Editing an antibody Fv against a PEGA domain-containing protein

The target was a PEGA domain-containing protein from a Myxococcales bacterium: MAESRVTLRFEKPSFMLPGSNLVVTLDGQQVFCGDFTTGFETTLDVPPGAHLVTTQIQLGIVRNRTVEVTLEAGRHTVIILQYSRFWGNFTKKPQVFVE

Starting Fv (heavy chain H: and light chain L:, each numbered sequentially): VH: QVQLVQSGAEVKKPGSSVKVSCKASGGTYDNYADSWVRQAPGQGLEWMGWIAPGYDEINYAQKFQGRVIITADESSNTAYMELNSLKSEDTAVYYCAKIILLYGDGGNEDNAEEVVIWGQGTMVTVSS VL: DIVLTQTPLSLPVSLGDQASISCRSSQSVVNSYGLTLLHWYLQKPGQSPKLLIYKVSNRASGVPDRFSGSGSGTDFTLKISRVEAEDLGVYFCSQRGGDTTITFGAGTKLELK

Predicted structure:
Amino acid sequence: MAESRVTLRFEKPSFMLPGSNLVVTLDGQQVFCGDFTTGFETTLDVPPGAHLVTTQIQLGIVRNRTVEVTLEAGRHTVIILQYSRFWGNFTKKPQVFVE
Amino acid sequence: QVQLVQSGAEVKKPGSSVKVSCKASGGTYDNYADSWVRQAPGQGLEWMGWIAPGYDEINYAQKFQGRVIITADESSNTAYMELNSLKSEDTAVYYCAKIILLYGDGGNEDNAEEVVIWGQGTMVTVSS
Amino acid sequence: DIVLTQTPLSLPVSLGDQASISCRSSQSVVNSYGLTLLHWYLQKPGQSPKLLIYKVSNRASGVPDRFSGSGSGTDFTLKISRVEAEDLGVYFCSQRGGDTTITFGAGTKLELK
Repeated sequence: MAESRVTLRFEKPSFMLPGSNLVVTLDGQQVFCGDFTTGFETTLDVPPGAHLVTTQIQLGIVRNRTVEVTLEAGRHTVIILQYSRFWGNFTKKPQVFVE
Repeated sequence: QVQLVQSGAEVKKPGSSVKVSCKASGGTYDNYADSWVRQAPGQGLEWMGWIAPGYDEINYAQKFQGRVIITADESSNTAYMELNSLKSEDTAVYYCAKIILLYGDGGNEDNAEEVVIWGQGTMVTVSS
Repeated sequence: DIVLTQTPLSLPVSLGDQASISCRSSQSVVNSYGLTLLHWYLQKPGQSPKLLIYKVSNRASGVPDRFSGSGSGTDFTLKISRVEAEDLGVYFCSQRGGDTTITFGAGTKLELK
């Protein structure tokens, strides 16, 4: 069975909120834990089909976001997580590109 | 050219409920909130609450907590505000206001333009 | 709740005057994400409010250059460099510095002497 390749990316934000902790999981497995202000990028191979990406960010209070993404076999999907300071959480609809 | 059209004026008895609708015409938005603001005759603006469906956020002013229910139906581009246990002091014009963020190329929120579109208002009169 | 205090409540002017309206908050209106969501609205008689200024100093689309906003922390000002007849009405400041709630000032009525 051909696997799917996924890149999870969060671009370094243009604003500074030092001390903010970000945890990102894929299907419950932690793929990032660290200062959200640095951004991150992680690439891994996973089975094709539906997957859950969860972000948890601690900015005075804990904010959670879970989104479902569908990954195509034998393809590389890039998921760009977007954080909104206006709304105080990651969006429900990250940018998704298939390469 | 986004326009908001609200449901018509209502006359209600104390203790009853009212549900006001606000239908948007024009495009779809991922980054918006539908806000509800009322204005008693001759008075200022009083915020009641908002819903931001793209962020799973619903917030109510403390004064209305427990009496107001704000919902949105994205398929019909319509927001609703229901106010329960009406009192005579709830007599006011009720406005919906859609707060929209317009991102530039690349999705940079720091440079996003904010647009606020108001409905025409709905007069709700509470009298015995 | 963050209280916004507007002064003056009534501002009589002649056309062509400069006008200045103050909005003072009971606490910082910078949200926990670093934005200052302090806005100004104008409500003309018989009309819905209209956004003039967002995030302290940004003019909304179609708002003339004679309108400017400034301020920081708890003290904010809307200025009109030359008042025109179309500028008459009630001006409201609003804020979302608490991240979840919005409040309005009581309004400042700009009216002819």

All structures and outcomes here are computed predictions, with no measured affinities behind them.

Candidate 1 changed H:Glu109 to Tyr in CDR-H3. The glutamate had hydrogen-bonded to target Ser84 and the backbone of Arg85 and Phe86. It scored below the baseline, the starting design, and had no reliable pose. A bulky phenol probably could not replace a carboxylate accepting several hydrogen bonds.

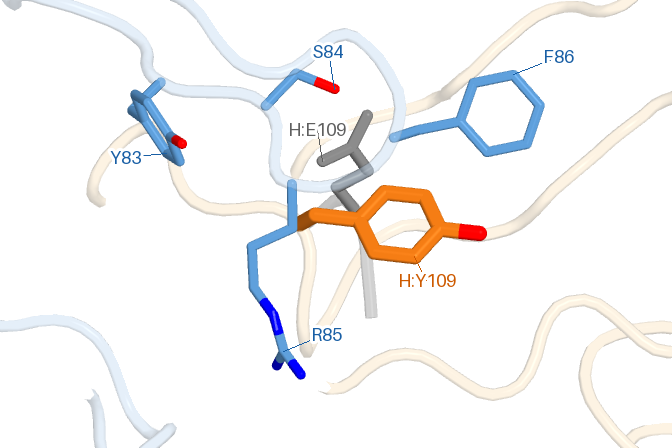
H:Glu109 to Tyr near target Ser84, Arg85 and Phe86, with the old side chain gray, the new one orange and target residues blue. These views use one predicted model apiece and draw its polar contacts as dashes; some don't hold up in repeat predictions, and the text doesn't count them.

Candidate 2 combined H:Asp30 to Leu, H:Leu101 to Ala and L:Tyr33 to Phe. The aspartate had grazed target Lys93, and the leucine had rested on Phe86. The CDR-L1 tyrosine had lain against target Leu59, Arg85 and Gly88, hydrogen-bonding to Arg63 and, through its backbone, Arg85. The combination scored below the baseline. Its placement was uncertain, but lost packing or the missing hydroxyl could have contributed.

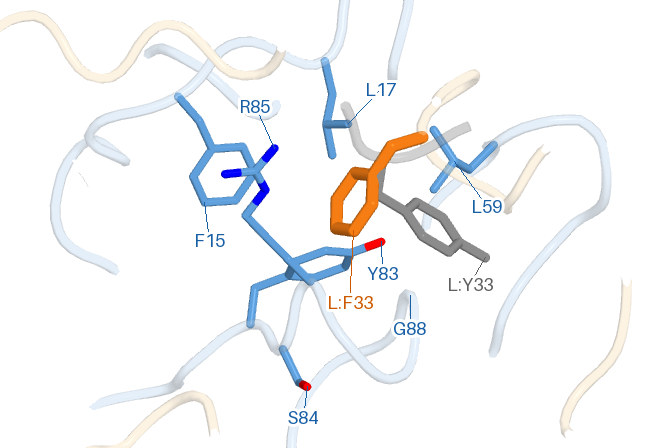
L:Tyr33 to Phe near target Leu59, Arg85 and Gly88.

Candidate 3 made H:Pro53 to Ala, L:Ser32 to Asp and L:Gly34 to Ser, at residues that had only brushed target Lys92, Leu17 and Arg85, respectively. Its score fell below the baseline. No dependable pose emerged, and such faint original contacts did not explain the drop.

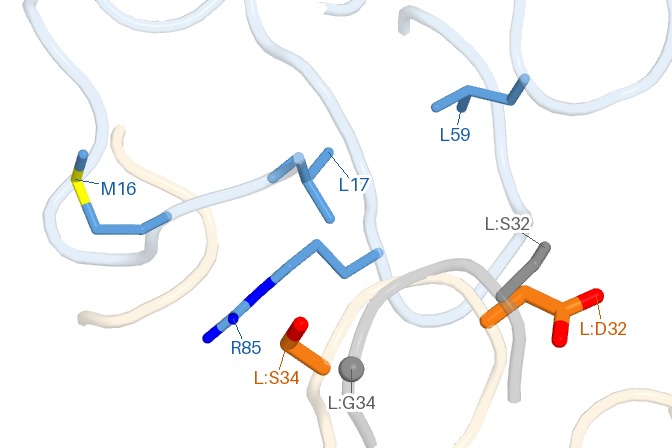
L:Gly34 to Ser and L:Ser32 to Asp near target Leu17, Leu59 and Arg85.

Candidate 4 carried H:Tyr32 to Phe, L:Tyr33 to Thr and L:Gly34 to Tyr. H:Tyr32 had skimmed target Trp87, and the light-chain pair had met Arg85. This scored below the baseline, with the pose unresolved. Replacing glycine may have strained CDR-L1, though no edit was isolated.

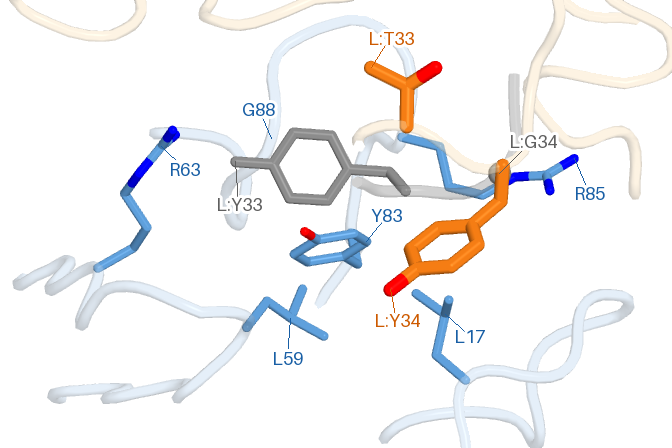
L:Tyr33 to Thr and L:Gly34 to Tyr near target Arg63 and Arg85, overlaid on the baseline pose.

Candidate 5 tried H:Tyr32 to Asn, H:Pro53 to Gly and L:Tyr33 to Glu. The first two had lightly touched target Trp87 and Lys92, while the third had reached Leu59, Arg63 and Arg85. It scored about level with the baseline and was not kept. Without a trustworthy pose, the tie said only that L:Tyr33 might be replaceable.

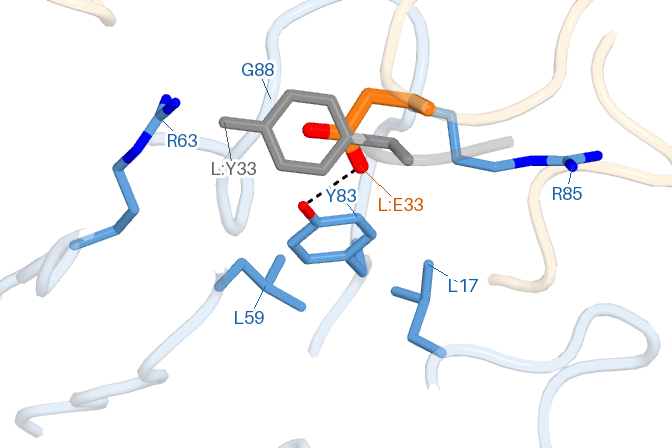
L:Tyr33 to Glu near target Leu59, Arg63 and Arg85.

Candidate 6 changed H:Asp56 to Phe in CDR-H2, where the aspartate had formed salt bridges with target Arg65 and Lys92. It scored below the baseline and could not be placed reliably. A large nonpolar ring was probably a poor neighbor for two positive charges.

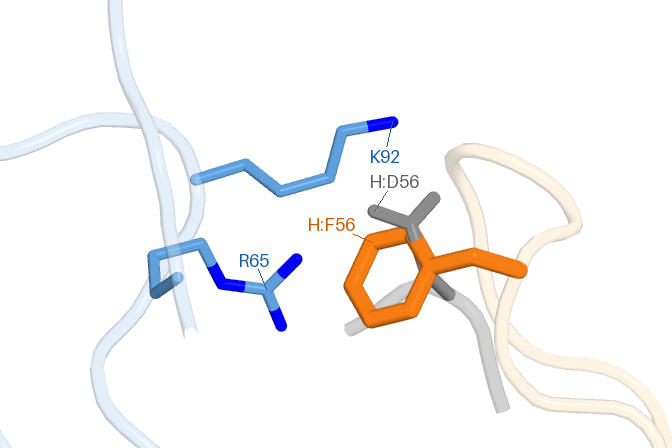
H:Asp56 to Phe between target Arg65 and Lys92, overlaid on the baseline pose.

Candidate 7 paired H:Gly54 to Leu with L:Tyr33 to Asn. The glycine had shared a backbone hydrogen bond with target Lys92, and the tyrosine had spanned Leu59, Arg63, Arg85 and Gly88. The pair scored above the baseline and replaced it. H:Leu54 kept the backbone bond and added packing against target Thr91 and Lys93. L:Asn33 gave up target Arg63 but hydrogen-bonded to Tyr83 and the Arg85 backbone. Elsewhere, H:Asn31 gained a hydrogen bond to target Trp87, and H:Glu57 one to Asn89. Either the added nonpolar surface or the compact amide could have driven the gain.

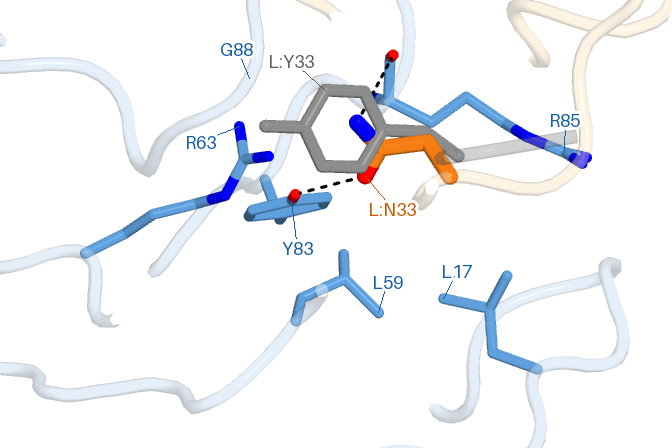
L:Tyr33 to Asn near target Leu59, Tyr83 and Arg85.

Candidate 8 made H:Pro53 to Glu, H:Leu54 to Thr and H:Asp56 to Gln. All three had bonded to target Lys92, the first two through their backbones, and the aspartate had also paired with Arg65. The score came in below the baseline, with no firm pose. Less nonpolar surface at H:54 and the lost charge at H:56 were both plausible causes.

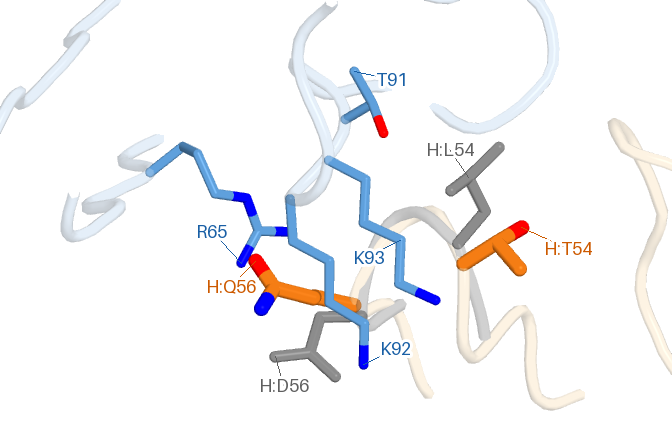
H:Leu54 to Thr and H:Asp56 to Gln near target Arg65, Thr91 and Lys92, overlaid on the baseline pose.

Candidate 9 combined H:Ala52 to Gly, H:Glu109 to Tyr and L:Arg96 to Gln. The alanine had touched target Trp87, and the other two had hydrogen-bonded to the Phe86 backbone. It scored far below the baseline, its position unsettled. The tyrosine had already been unfavorable alone, and disturbing further contacts on this target loop may have compounded the loss.

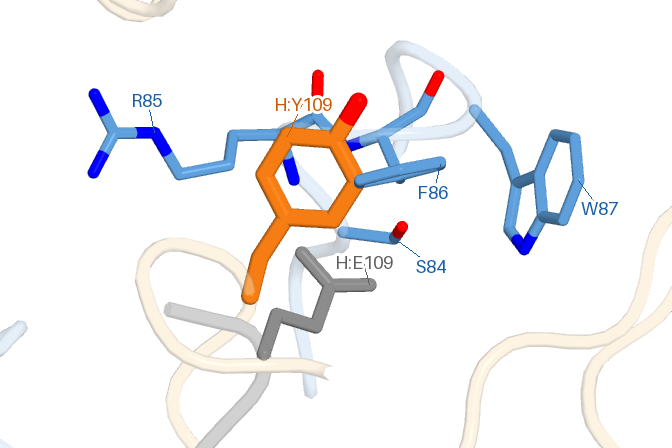
H:Glu109 to Tyr near target Ser84 through Trp87, overlaid on the baseline pose.

Candidate 10 changed L:Leu37 to Phe and L:Asp99 to Asn. The leucine had leaned on target Phe86, and the CDR-L3 aspartate had formed a salt bridge with Arg63. Together they scored below the baseline. The pose was doubtful, leaving crowding and the lost charge as possible explanations.

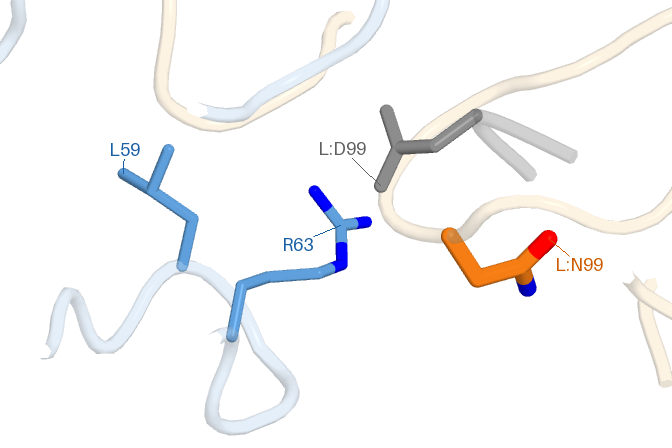
L:Asp99 to Asn near target Leu59 and Arg63.

Candidate 11 carried H:Ala52 to Val, H:Tyr55 to Leu and H:Asn108 to Ser. The alanine had met target Trp87, and the asparagine had grazed Ser14. The tyrosine had covered target Ser84, Trp87, Phe90 and Thr91, with a backbone hydrogen bond to Arg65. This scored far above the baseline and took its place. H:Val52 stayed against target Trp87, while H:Leu55 kept the backbone bond and lay on Trp87, Asn89 and Thr91. H:Ser108 made no lasting contact. Branched aliphatic groups may have fitted the indole more snugly, though the edits were not separated. The gain came despite lost contacts, including the H:Asp56 salt bridge to target Arg65.

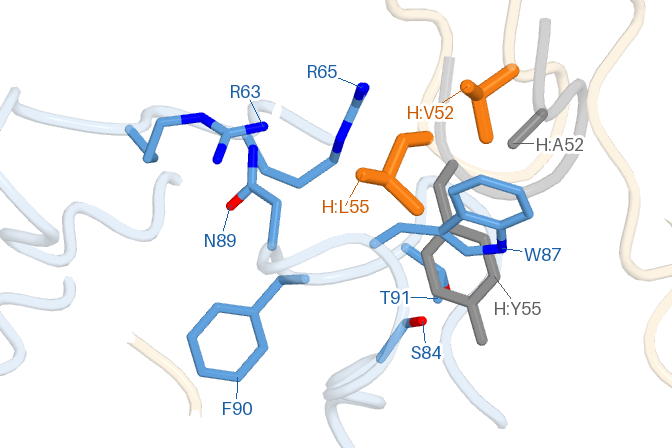
H:Tyr55 to Leu and H:Ala52 to Val near target Trp87, Asn89 and Thr91.

Candidate 12 changed L:Gly98 to Ser, at a CDR-L3 position with no persistent target contact. It scored about even with the baseline, which stayed. The serine also remained clear of the target, and L:Leu35 lost its packing on target Phe86 at no evident cost.

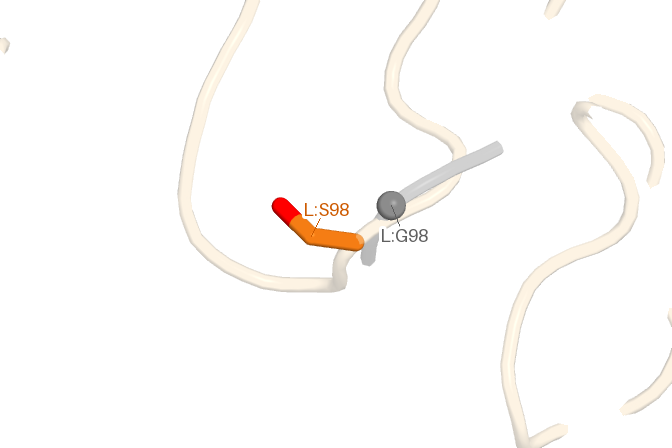
L:Gly98 to Ser, with no target residue close enough to draw.

Candidate 13 changed L:Ser32 to Ala, where the serine had rested against target Leu59. It scored below the baseline. Alanine kept that contact and others were gained at target Arg85, so the contacts did not account for the decline.

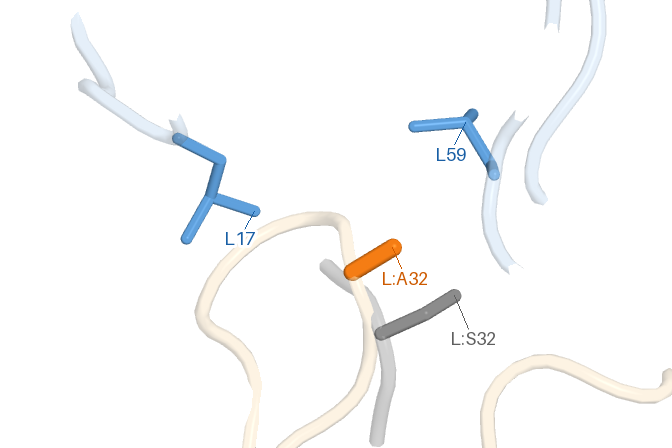
L:Ser32 to Ala near target Leu17 and Leu59.

Candidate 14 made H:Tyr32 to Arg, H:Trp50 to Glu and L:Leu37 to Arg. The tyrosine had brushed target Trp87, the tryptophan had packed against it, and the leucine had met Phe86. The set scored far below the baseline. H:Arg32 remained peripheral, and L:Arg37 packed on target Phe86 and bonded to its backbone, while L:Arg96 lost that bond. H:Glu50 held no steady contact, and H:Ile99 left both target rings. Charged groups had probably disrupted the nonpolar pocket around them.

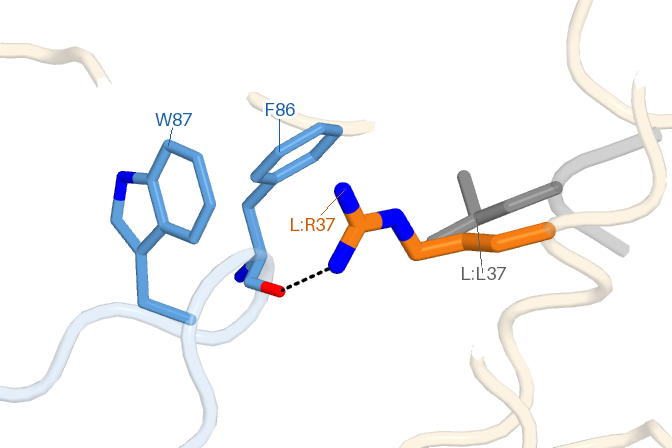
L:Leu37 to Arg near target Phe86 and Trp87.

Candidate 15 tried H:Leu55 to Phe, H:Asp56 to Pro and H:Glu57 to Asn. The leucine had packed on target Trp87, Asn89 and Thr91, and the aspartate had only skimmed Arg65 and Lys92. The glutamate had a salt bridge to target Arg63 and a hydrogen bond to Asn89. The result scored far below the baseline and lacked a credible pose. Added bulk, a constrained backbone and lost charge could each have mattered.

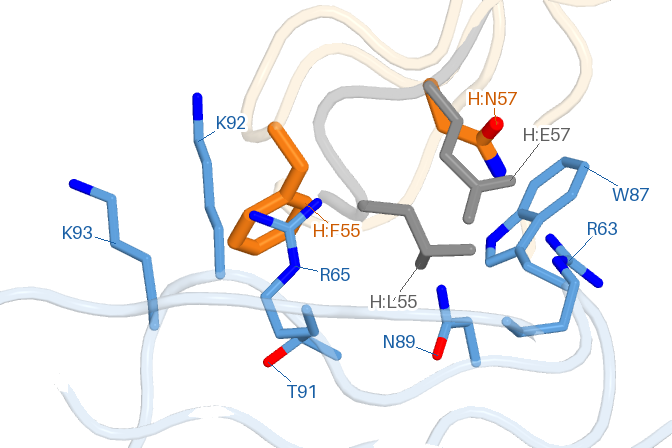
H:Leu55 to Phe and H:Glu57 to Asn near target Arg63, Trp87 and Asn89, overlaid on the baseline pose.

Candidate 16 changed L:Thr100 to Ser in CDR-L3, where the threonine had just reached target Arg63. It scored far below the baseline. The serine gained a hydrogen bond to that arginine, so the contacts gave no explanation. Threonine's methyl may have supported the loop's shape.

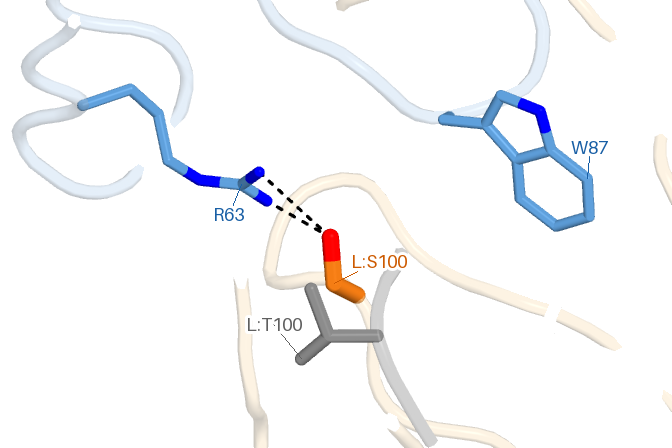
L:Thr100 to Ser near target Arg63 and Trp87.

Candidate 17 changed H:Pro53 to Ile, at a CDR-H2 residue then only grazing target Lys92. It scored above the baseline and was adopted. The isoleucine's backbone hydrogen-bonded to target Lys92, and H:Leu54 gained packing on Trp87. The edit may have let the loop settle closer, although earlier combinations that removed this proline had brought no gain.

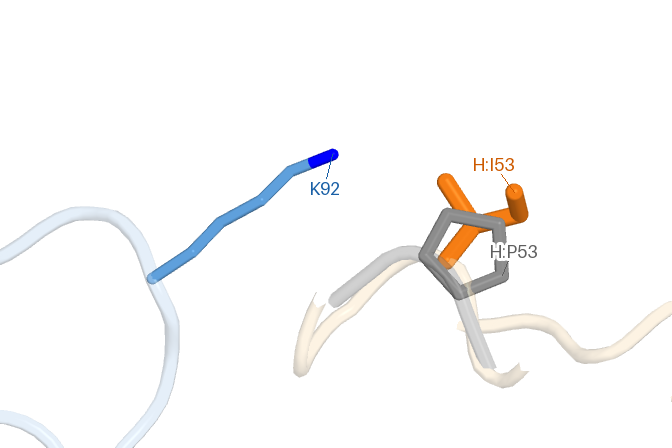
H:Pro53 to Ile near target Lys92.

Candidate 18 changed H:Glu114 to Leu in CDR-H3, where the glutamate had lain against target Phe86. It scored about the same as the baseline and was set aside. Leucine kept the packing, suggesting that the charge mattered little here.

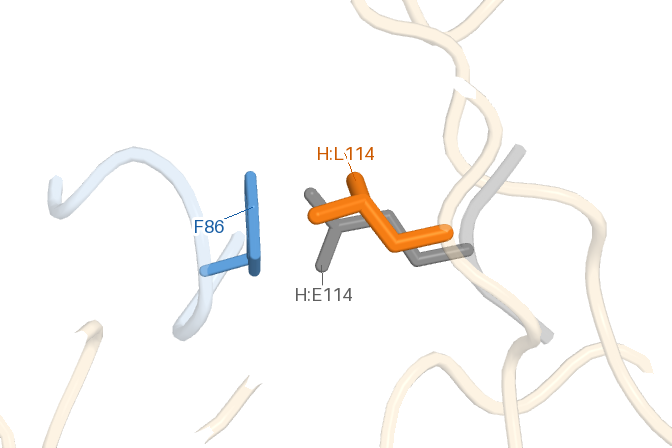
H:Glu114 to Leu beside target Phe86.

The best design was candidate 17, which scored far above the start and had a confidently predicted interface. It carried H:Ala52 to Val, H:Pro53 to Ile, H:Gly54 to Leu, H:Tyr55 to Leu, H:Asn108 to Ser and L:Tyr33 to Asn.

Final sequence: VH: QVQLVQSGAEVKKPGSSVKVSCKASGGTYDNYADSWVRQAPGQGLEWMGWIVILLDEINYAQKFQGRVIITADESSNTAYMELNSLKSEDTAVYYCAKIILLYGDGGSEDNAEEVVIWGQGTMVTVSS VL: DIVLTQTPLSLPVSLGDQASISCRSSQSVVNSNGLTLLHWYLQKPGQSPKLLIYKVSNRASGVPDRFSGSGSGTDFTLKISRVEAEDLGVYFCSQRGGDTTITFGAGTKLELK

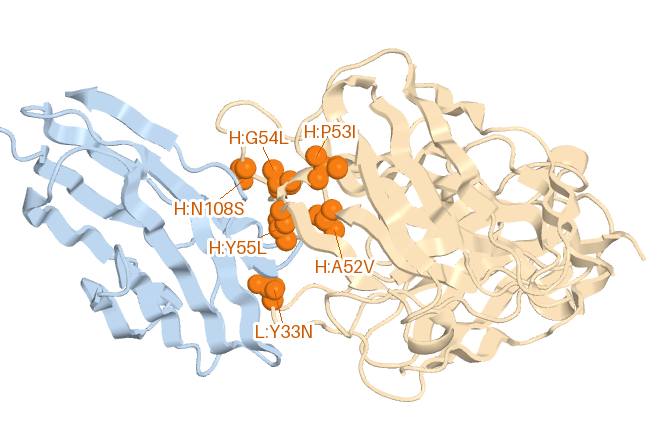
The final complex, with the target pale blue, the binder pale orange and side chains that differ from the start as orange spheres.

The predictions favored a largely nonpolar pocket around target Phe86 and Trp87. H:Ala33, H:Trp50 and the branched H:Val52, H:Leu54 and H:Leu55 surrounded the tryptophan. H:Leu101, H:Glu114 and L:Leu37 met the phenylalanine, and H:Ile99 touched both. Around that core, the favored polar groups were H:Glu109 at target Ser84 and the adjoining backbone, L:Arg96 at the Phe86 backbone, L:Asn33 at Tyr83 and Arg85, and H:Glu57 at Arg63 and Asn89. Isoleucine suited H:53, where the CDR-H2 backbone bonded to target Lys92.

As single edits, the predictions disfavored tyrosine at H:109, phenylalanine at H:56, and trimming L:Ser32 or L:Thr100. Combined edits also argued against new charges at H:50 and L:37, and against removing the acids facing target Arg63. An extra hydrogen bond alone was no guarantee of better predicted binding.